# Binder design against VirE protein from Bacteroidales

Target sequence: MNILETPITVFDSVTSTNGRVSSLAKFLKDASSHQLIQQIRMTEDRAERTRLKSCLPCATISTICPDGRKADDAFEHTGLICIDIDGQDNPGFGSGAELKAEVCKVAEVAYCAISASGNGCFAIFLLTHPENHLGHFLALQRLFRSRLGIVIDGQCKDVKRLRFATLDSEPYINDNAEPFRIIDAKTIPKHNLTKTTAIMGQRTWNGSPEETLDKVARLTEEVVRRGIDLTDGYSNWIEIGMALANLGEAGREFFHAVSSVYPGYDRAKTDTKFTNLLRTTRKVTIATFFHQCEAHGVTLDRNY

Starting minibinder sequence: MLNKEEFNEYLEYMDDLLMEKGGSLTSVKDGVVYVDMLITDKQLKEVQKKVKEKFGVVMPTVKTPVSIEFLPQ

Computed backbone of the complex, before any changes:
Amino acid sequence: MNILETPITVFDSVTSTNGRVSSLAKFLKDASSHQLIQQIRMTEDRAERTRLKSCLPCATISTICPDGRKADDAFEHTGLICIDIDGQDNPGFGSGAELKAEVCKVAEVAYCAISASGNGCFAIFLLTHPENHLGHFLALQRLFRSRLGIVIDGQCKDVKRLRFATLDSEPYINDNAEPFRIIDAKTIPKHNLTKTTAIMGQRTWNGSPEETLDKVARLTEEVVRRGIDLTDGYSNWIEIGMALANLGEAGREFFHAVSSVYPGYDRAKTDTKFTNLLRTTRKVTIATFFHQCEAHGVTLDRNY
Amino acid sequence: MLNKEEFNEYLEYMDDLLMEKGGSLTSVKDGVVYVDMLITDKQLKEVQKKVKEKFGVVMPTVKTPVSIEFLPQ
Repeated sequence: MNILETPITVFDSVTSTNGRVSSLAKFLKDASSHQLIQQIRMTEDRAERTRLKSCLPCATISTICPDGRKADDAFEHTGLICIDIDGQDNPGFGSGAELKAEVCKVAEVAYCAISASGNGCFAIFLLTHPENHLGHFLALQRLFRSRLGIVIDGQCKDVKRLRFATLDSEPYINDNAEPFRIIDAKTIPKHNLTKTTAIMGQRTWNGSPEETLDKVARLTEEVVRRGIDLTDGYSNWIEIGMALANLGEAGREFFHAVSSVYPGYDRAKTDTKFTNLLRTTRKVTIATFFHQCEAHGVTLDRNY
Repeated sequence: MLNKEEFNEYLEYMDDLLMEKGGSLTSVKDGVVYVDMLITDKQLKEVQKKVKEKFGVVMPTVKTPVSIEFLPQ
């Protein structure tokens, strides 16, 4: 998953009220602030460091909000959360680099870099349920404390939290980071909690993941080439999406492809639906996709 | 009660409403509609009210577990 192409809102400084939409990659790779960041790192006086940091470009990693950042201003969530880890709050770790090394052990971390001050780090996660940003933040806060002994900055619960530009010559980037799927139960109504036993769907897999992906890709290609509509009703469409969700994020492109044969295909709705199915306890396996293809006369070539 | 075309329209309309609220229709089996647990009971009642207004009926509806992990208190 390539989070670096994600649109975010960039501001000229912490006092700017209006911003512009740019990409996460452009913000993280912008070298224009590197000299100022080096100056900040050499400065010991707290008041002067704060003044210098106020001159840095910054971004709202979690929101698109070019027209204003006030609590009541409209925004669109990016699907990302950025957590800040201050060295001051974590004295048992010797440096920002040591904090970064521990944080990068977390499979869900998609990006991690040394903060502008040099004493801490920040990490970016892809969320499964960005509509419950607070629930994800609280889970991260508790898990970091209980599992890593790391305190994260509580202000990152604010969906419009600003992230200063930084300098890190070796940022951690994980294009295969798993989306973060844990939500603090206190953000879920108690009534729903008595009904929520999370049951992880099990993959039933007779071959390597690579072999299964190749088989699905070949079948999908035939379905599209022949114009075969695998769905003959809304419930069938959901079942196909659920079967492909067993492939994780890799199933998304296949769900779009098979859905595109249907005359009513809606790209945005299909994308959102697949995201929802990824988080749902699955009642079908990938075998359901193979059965539906066979039922519509689509099988692999005899040469394979 | 509902013919095949009305049934598909019902499911799509209901799912659109659920998805607006951050939920999802997850399956239909034996005349029962399954929805994820992220929808509150209040939100589900709101969706069911709109469905009843449009189609005159509310099919049996059950919440299903999600693969999301909750960190307990």

All structures and binding outcomes described here are computed predictions, and none has been measured.

## The binder's tail and first helix

What does F70Y/L71F do? In the binder's C-terminal tail, Phe70 rests against target Ala185, Ile188, Leu193 and Thr196. Binder Leu71 touches target Ala139, Arg142 and Leu143 and shares backbone hydrogen bonds with Ile183 and Ala185.

Prediction: The pair is expected to enhance affinity, and this becomes the working design. The binder repositions, with Tyr70 just grazing target Met200 and Phe71 lying against target Ile182. These sparser contacts do not explain the gain, and neither swap can be credited alone.

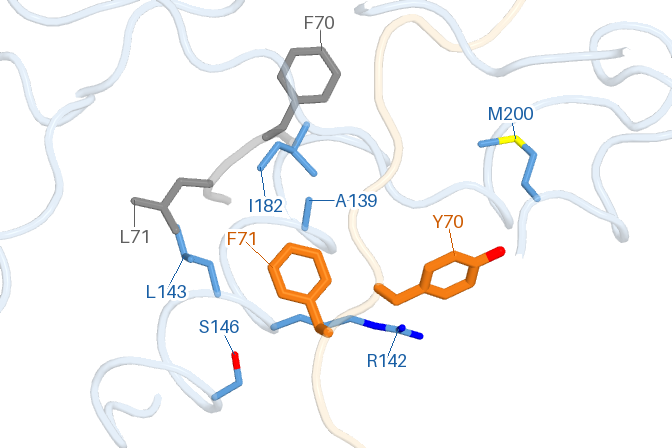
F70Y/L71F near target Ile182 and Met200, with the old binder overlaid on the new pose, old side chains in gray, new ones in orange and target residues in blue. The close-ups each come from a single predicted structure, whose polar contacts are dashed; the discussion ignores those that don't recur across predictions.

How does E12N fare? Glu12, in the binder's first helix, leans on target Tyr234 and forms a salt bridge with Lys269.

Prediction: This design comes out behind and is dropped. The pose shifts, and Asn12 still touches Tyr234 but meets Lys269 through a hydrogen bond. A neutral amide probably holds the positive lysine less well than a carboxylate does.

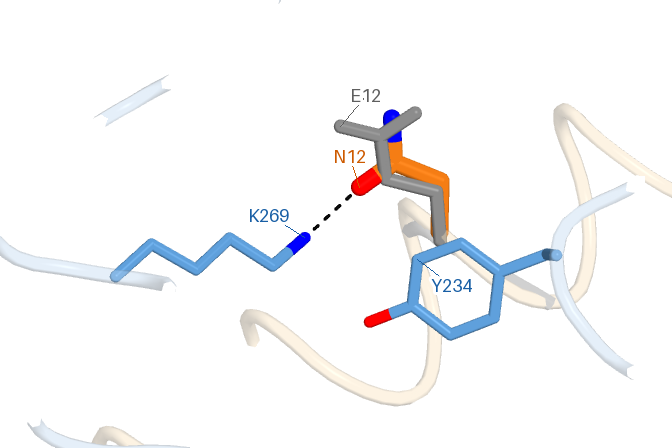
E12N beside target Tyr234 and Lys269, with the old binder overlaid on the new pose.

What follows from I68L, at a tail position where the working design's isoleucine touches target Ala185?

Prediction: The swap is predicted to strengthen binding greatly and is carried forward. In a shifted pose, Leu68 nestles against target Val106, Leu143 and Phe144, and its backbone hydrogen-bonds to Glu108. Binder Met37 and Pro65 also gain contacts with target Lys105 and Ala107, respectively. Leucine branches farther from the backbone than isoleucine, which may let it fit this hydrophobic patch.

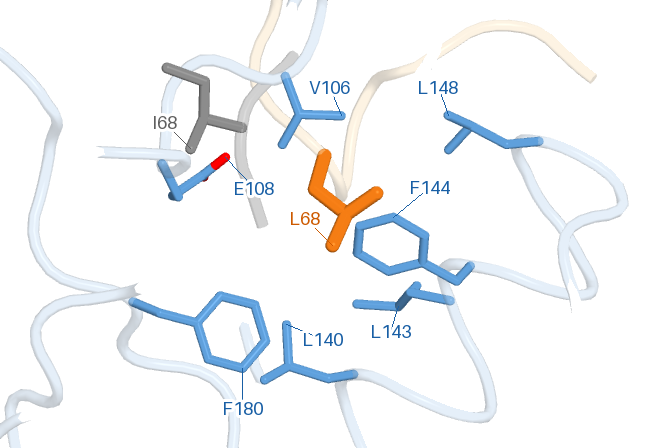
I68L among target Val106, Glu108, Leu143 and Phe144, with the old binder overlaid on the new pose.

What if L68Y puts an aromatic ring where binder Leu68 meets target Val106, Leu143 and Phe144?

Prediction: Affinity is expected to be sharply reduced, so leucine stays. The binder moves, and Tyr68 lies against target Ile183, without the patch contacts or the bond to Glu108. Tyrosine is probably too long or too polar for the space leucine fills.

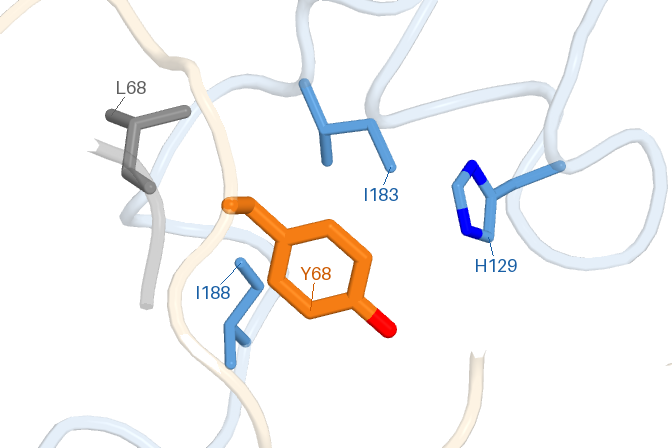
L68Y near target His129, Ile183 and Ile188, with the old binder overlaid on the new pose.

How does the tail respond to E69Y/Y70R? Binder Glu69 now makes a backbone hydrogen bond to target Arg147, and binder Tyr70 lies along target Arg279.

Prediction: The design comes out far behind, and neither swap is kept. Tyr69 retains the backbone bond, while Arg70 touches target Leu278 and Arg279 and hydrogen-bonds to the Leu278 backbone. Contacts alone do not account for the loss. Removing an acid and adding a base near two target arginines may create repulsion, though the swaps' effects cannot be separated.

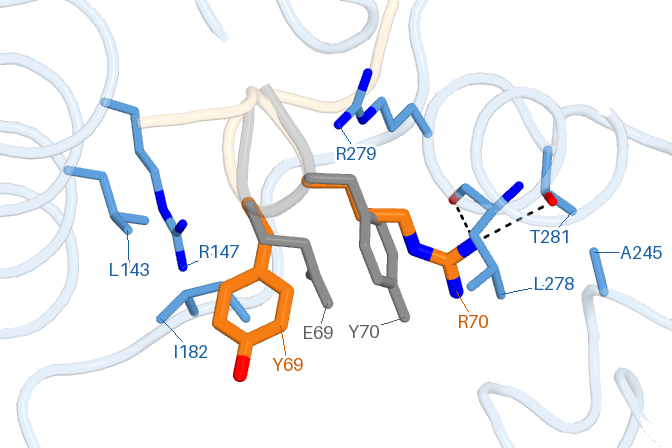
E69Y/Y70R with target Arg147, Ile182, Leu278 and Arg279.

What is the effect of M19W in the binder's first helix, where methionine sits against target Thr272 and Lys273?

Prediction: Tryptophan is predicted to diminish binding markedly, and Met19 remains. Trp19 touches target Lys269 and Lys273 but loses Thr272. A slender, flexible side chain may follow this helical surface better than a rigid double ring.

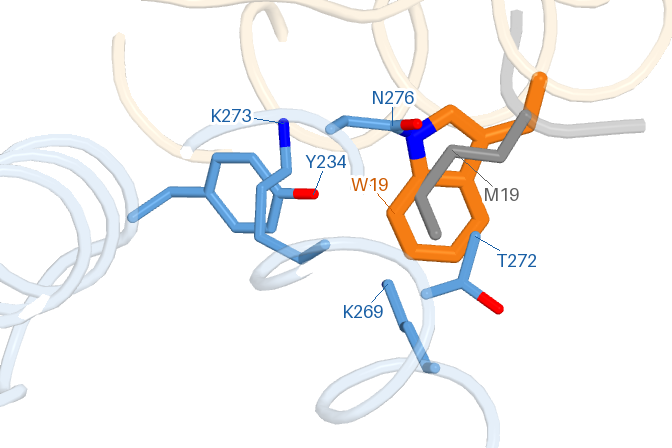
M19W beside target Lys269, Thr272 and Lys273.

## The binder's third strand and loops

Does T64V matter? Thr64, on the binder's third strand, has no consistent contact with the target.

Prediction: The swap is predicted to boost binding and joins the working design. Val64 makes no lasting contact either, so the interface offers no explanation. Valine suits strands and might steady the binder where its tail begins.

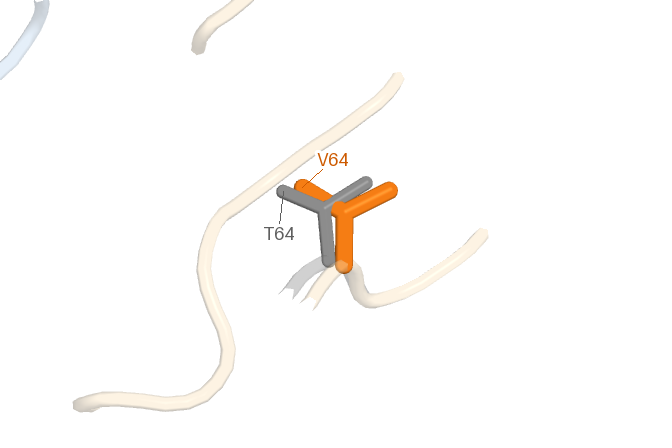
T64V, with no target residue near enough to be drawn.

What happens with P65K, which replaces a binder loop proline lying against target Lys105 and Ala107?

Prediction: Lysine is expected to reduce affinity and is not adopted. It keeps both contacts, reaches target Tyr172 and hydrogen-bonds to the Cys104 backbone, but binder Phe71 loses its backbone bond to target Arg147. Proline's rigidity may be worth more to the tail than the added contacts.

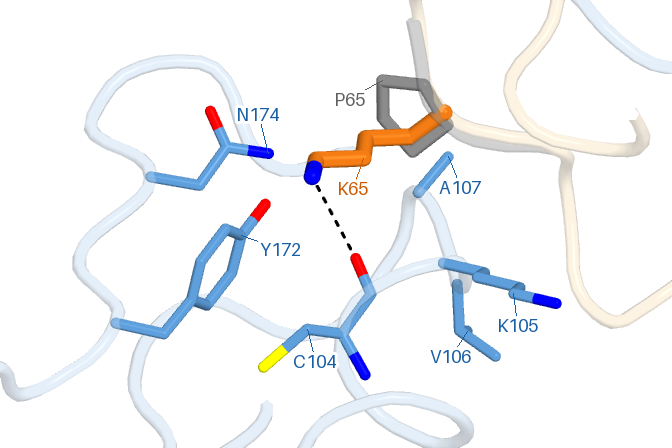
P65K with target Cys104, Lys105, Ala107 and Tyr172.

How does L25F compare? Leu25, in a binder loop, touches target Ile238 and hydrogen-bonds through its backbone to Lys273.

Prediction: The design comes out behind, so Leu25 is retained. Phe25 preserves both interactions and adds target Tyr234, leaving no obvious cause in the contacts. The ring might crowd a tyrosine that the binder's first helix also uses.

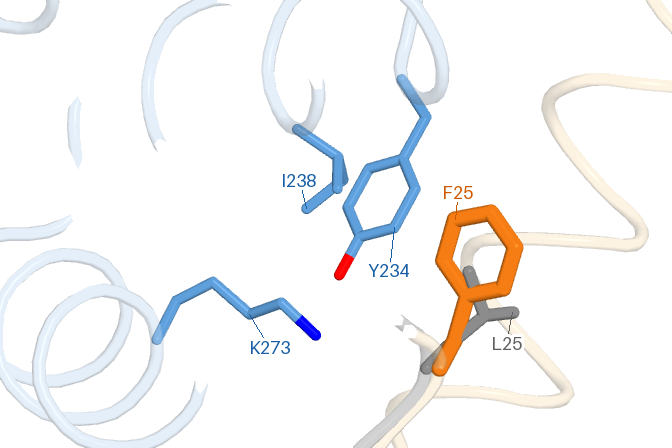
L25F beside target Tyr234, Ile238 and Lys273.

What does F71L, a return to the starting residue, do? Binder Phe71 now spans target Lys105, Val106, Arg147 and Leu148, with a backbone hydrogen bond to Arg147.

Prediction: The reversal is predicted to weaken binding, and Phe71 stays. Leu71 touches only Arg147 and Leu148 and lacks the backbone bond. This single swap suggests that, in the present pose, the broader ring helps bridge two stretches of the target.

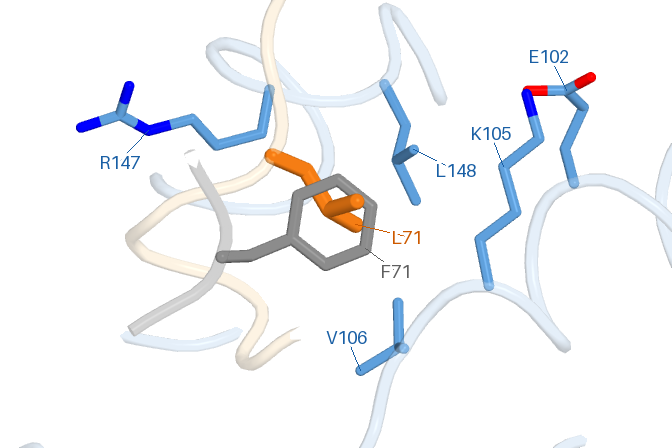
F71L among target Lys105, Val106, Arg147 and Leu148.

What about an acid, P65D, where binder Pro65 meets target Lys105 and Ala107?

Prediction: A large reduction in affinity is expected, so the working design keeps proline. The pose changes, and Asp65 trades both contacts for a backbone hydrogen bond to target Thr281. Binder Met37 also loses target Lys105. Since both charges fall behind here, the likely need is proline's compact, constrained ring.

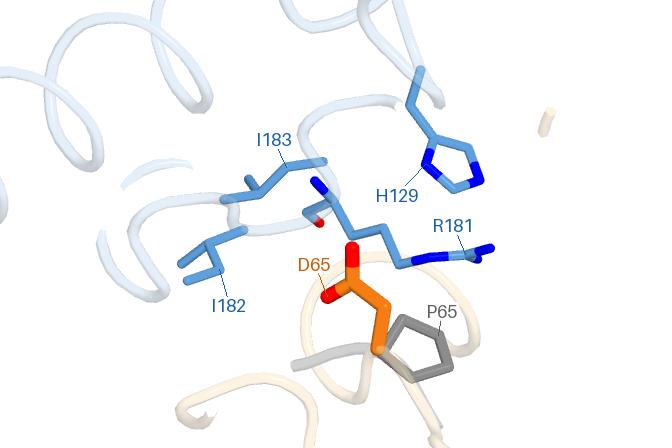
P65D near target His129, Arg181, Ile182 and Ile183, with the old binder overlaid on the new pose.

## Around target Tyr234 and Lys269

How does N8L/Y70F fare? Asn8, in the binder's first helix, touches target Gly233 and Tyr234 and hydrogen-bonds to Tyr234 and Ser235. Binder Tyr70 contacts target Arg203, Leu278 and Arg279, with a backbone bond to Arg279.

Prediction: This pair comes out behind and is set aside. Leu8 keeps only Gly233, while Phe70 loses Arg203 and the backbone bond. Each swap removes a polar group, and either could be responsible.

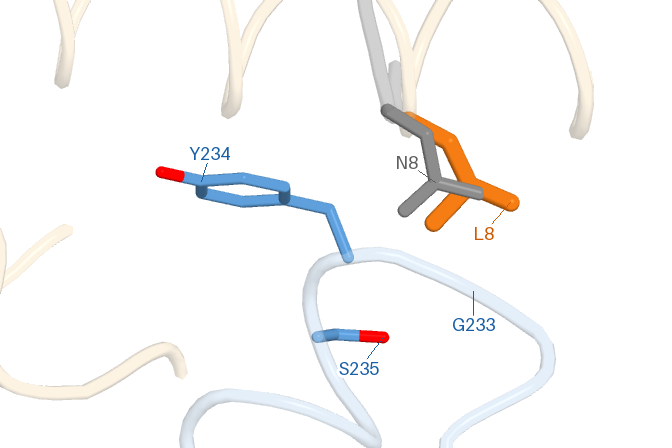
N8L beside target Gly233, Tyr234 and Ser235.

What does N8D do at the same binder asparagine, which hydrogen-bonds to the backbones of target Tyr234 and Ser235 and to the Ser235 side chain?

Prediction: Expected affinity is about unchanged, and the working design keeps Asn8. Asp8 reproduces the contacts and hydrogen bonds, suggesting that a short hydrogen-bond acceptor matters more here than charge.

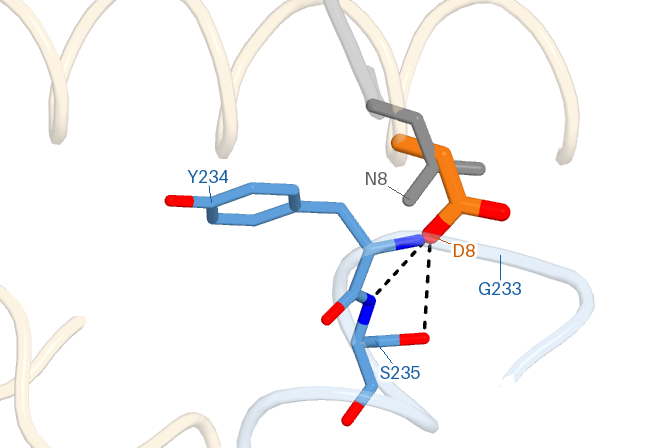
N8D with target Gly233, Tyr234 and Ser235.

What results from E12S/S27Y? Binder Glu12 touches target Tyr234 and pairs with Lys269, while Ser27, on the binder's first strand, only brushes target Ile238 and Lys283.

Prediction: The design comes out roughly level and is not carried forward. Ser12 keeps Tyr234 but loses the salt bridge, and Tyr27 settles against target Met242, Lys283 and Val284. Given the E12N result, a gain at position 27 may offset a loss at 12, but neither swap is tested alone.

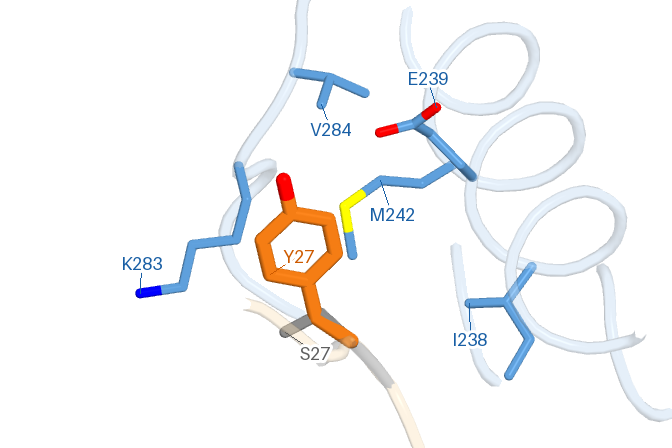
S27Y near target Met242, Lys283 and Val284.

How does D16E/L38F compare? Asp16, in the binder's first helix, forms a salt bridge with target Lys269, and binder loop residue Leu38 scarcely reaches target Arg279.

Prediction: Together the swaps are predicted to weaken binding substantially, and both are discarded. Glu16 keeps the salt bridge, and Phe38 rests on Arg279. That arginine gains interactions with binder Gly22 and Asp36 but loses binder Pro72. The contacts give no clear cause, although rearrangement around Arg279 might disturb the tail.

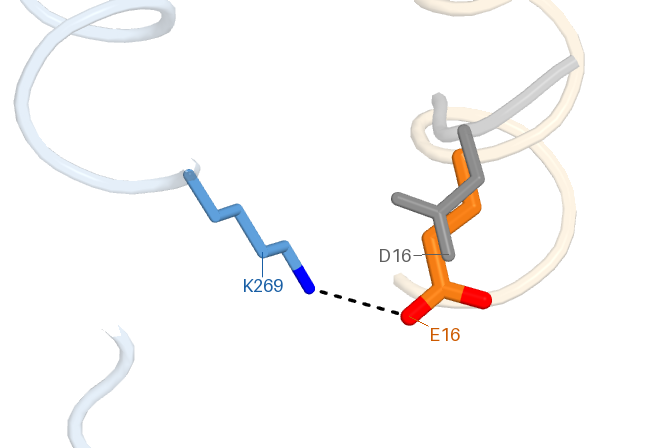
D16E beside target Lys269.

What does D15Y do? Asp15, in the binder's first helix, touches and hydrogen-bonds to target Tyr234 and forms a salt bridge with Lys273.

Prediction: Tyrosine is predicted to diminish binding severely, so Asp15 stays. The variant cannot be placed reliably on the target, leaving its contacts unknown. A bulky, neutral ring would forfeit the salt bridge and probably crowd the site.

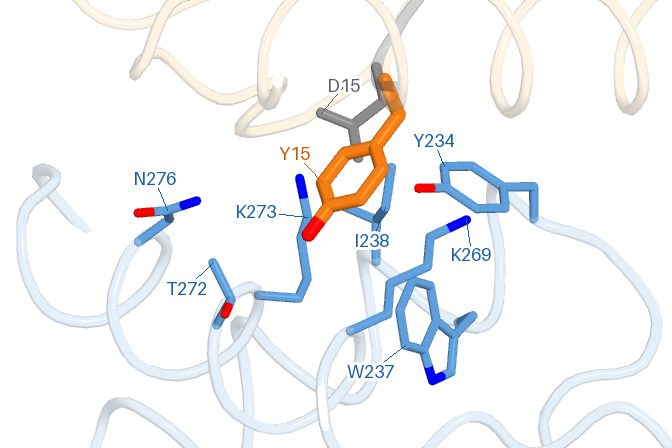
D15Y near target Tyr234 and Lys273, with the variant overlaid on the earlier design's pose.

## What this target wants from a binder

The best design carries T64V/I68L/F70Y/L71F and comes out far ahead of the start in the prediction, with a confidently modelled interface.

Final sequence: MLNKEEFNEYLEYMDDLLMEKGGSLTSVKDGVVYVDMLITDKQLKEVQKKVKEKFGVVMPTVKVPVSLEYFPQ

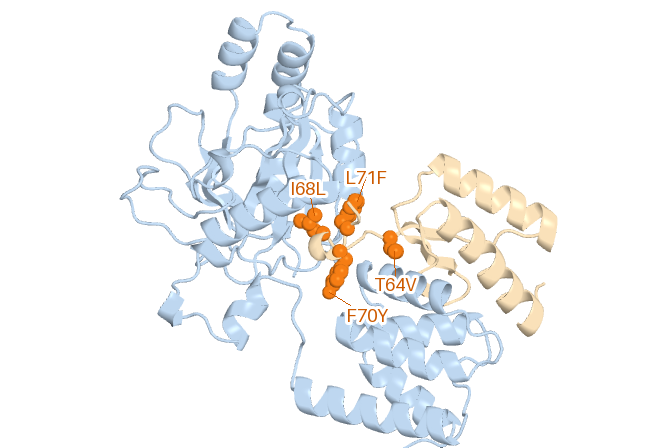
The whole final complex, with the target in pale blue, the binder in pale orange and side chains that differ from the start as orange spheres.

Along the binder's first helix, the predictions favor asparagine or aspartate at position 8 for target Tyr234 and Ser235. They also favor acids facing the target's lysines: Glu12 and Asp16 for Lys269, and Asp15 for Lys273. Nearby, binder Met19 and Leu25 are preferred to the larger aromatics tried.

In the tail, the predictions favor Pro65 against target Lys105 and Ala107, Leu68 in the patch of target Val106, Leu143 and Phe144, and Phe71 reaching from target Lys105 to Leu148. Binder Val64 helps without steady contact, while support for Glu69 and Tyr70 comes only from paired swaps.

The predictions argue against bulky rings at binder positions 15, 19, 25 and 68, a charged residue at 65, and giving up the acid at 12 without compensation. Extra contacts alone are a poor guide, since several designs gain them and still come out behind.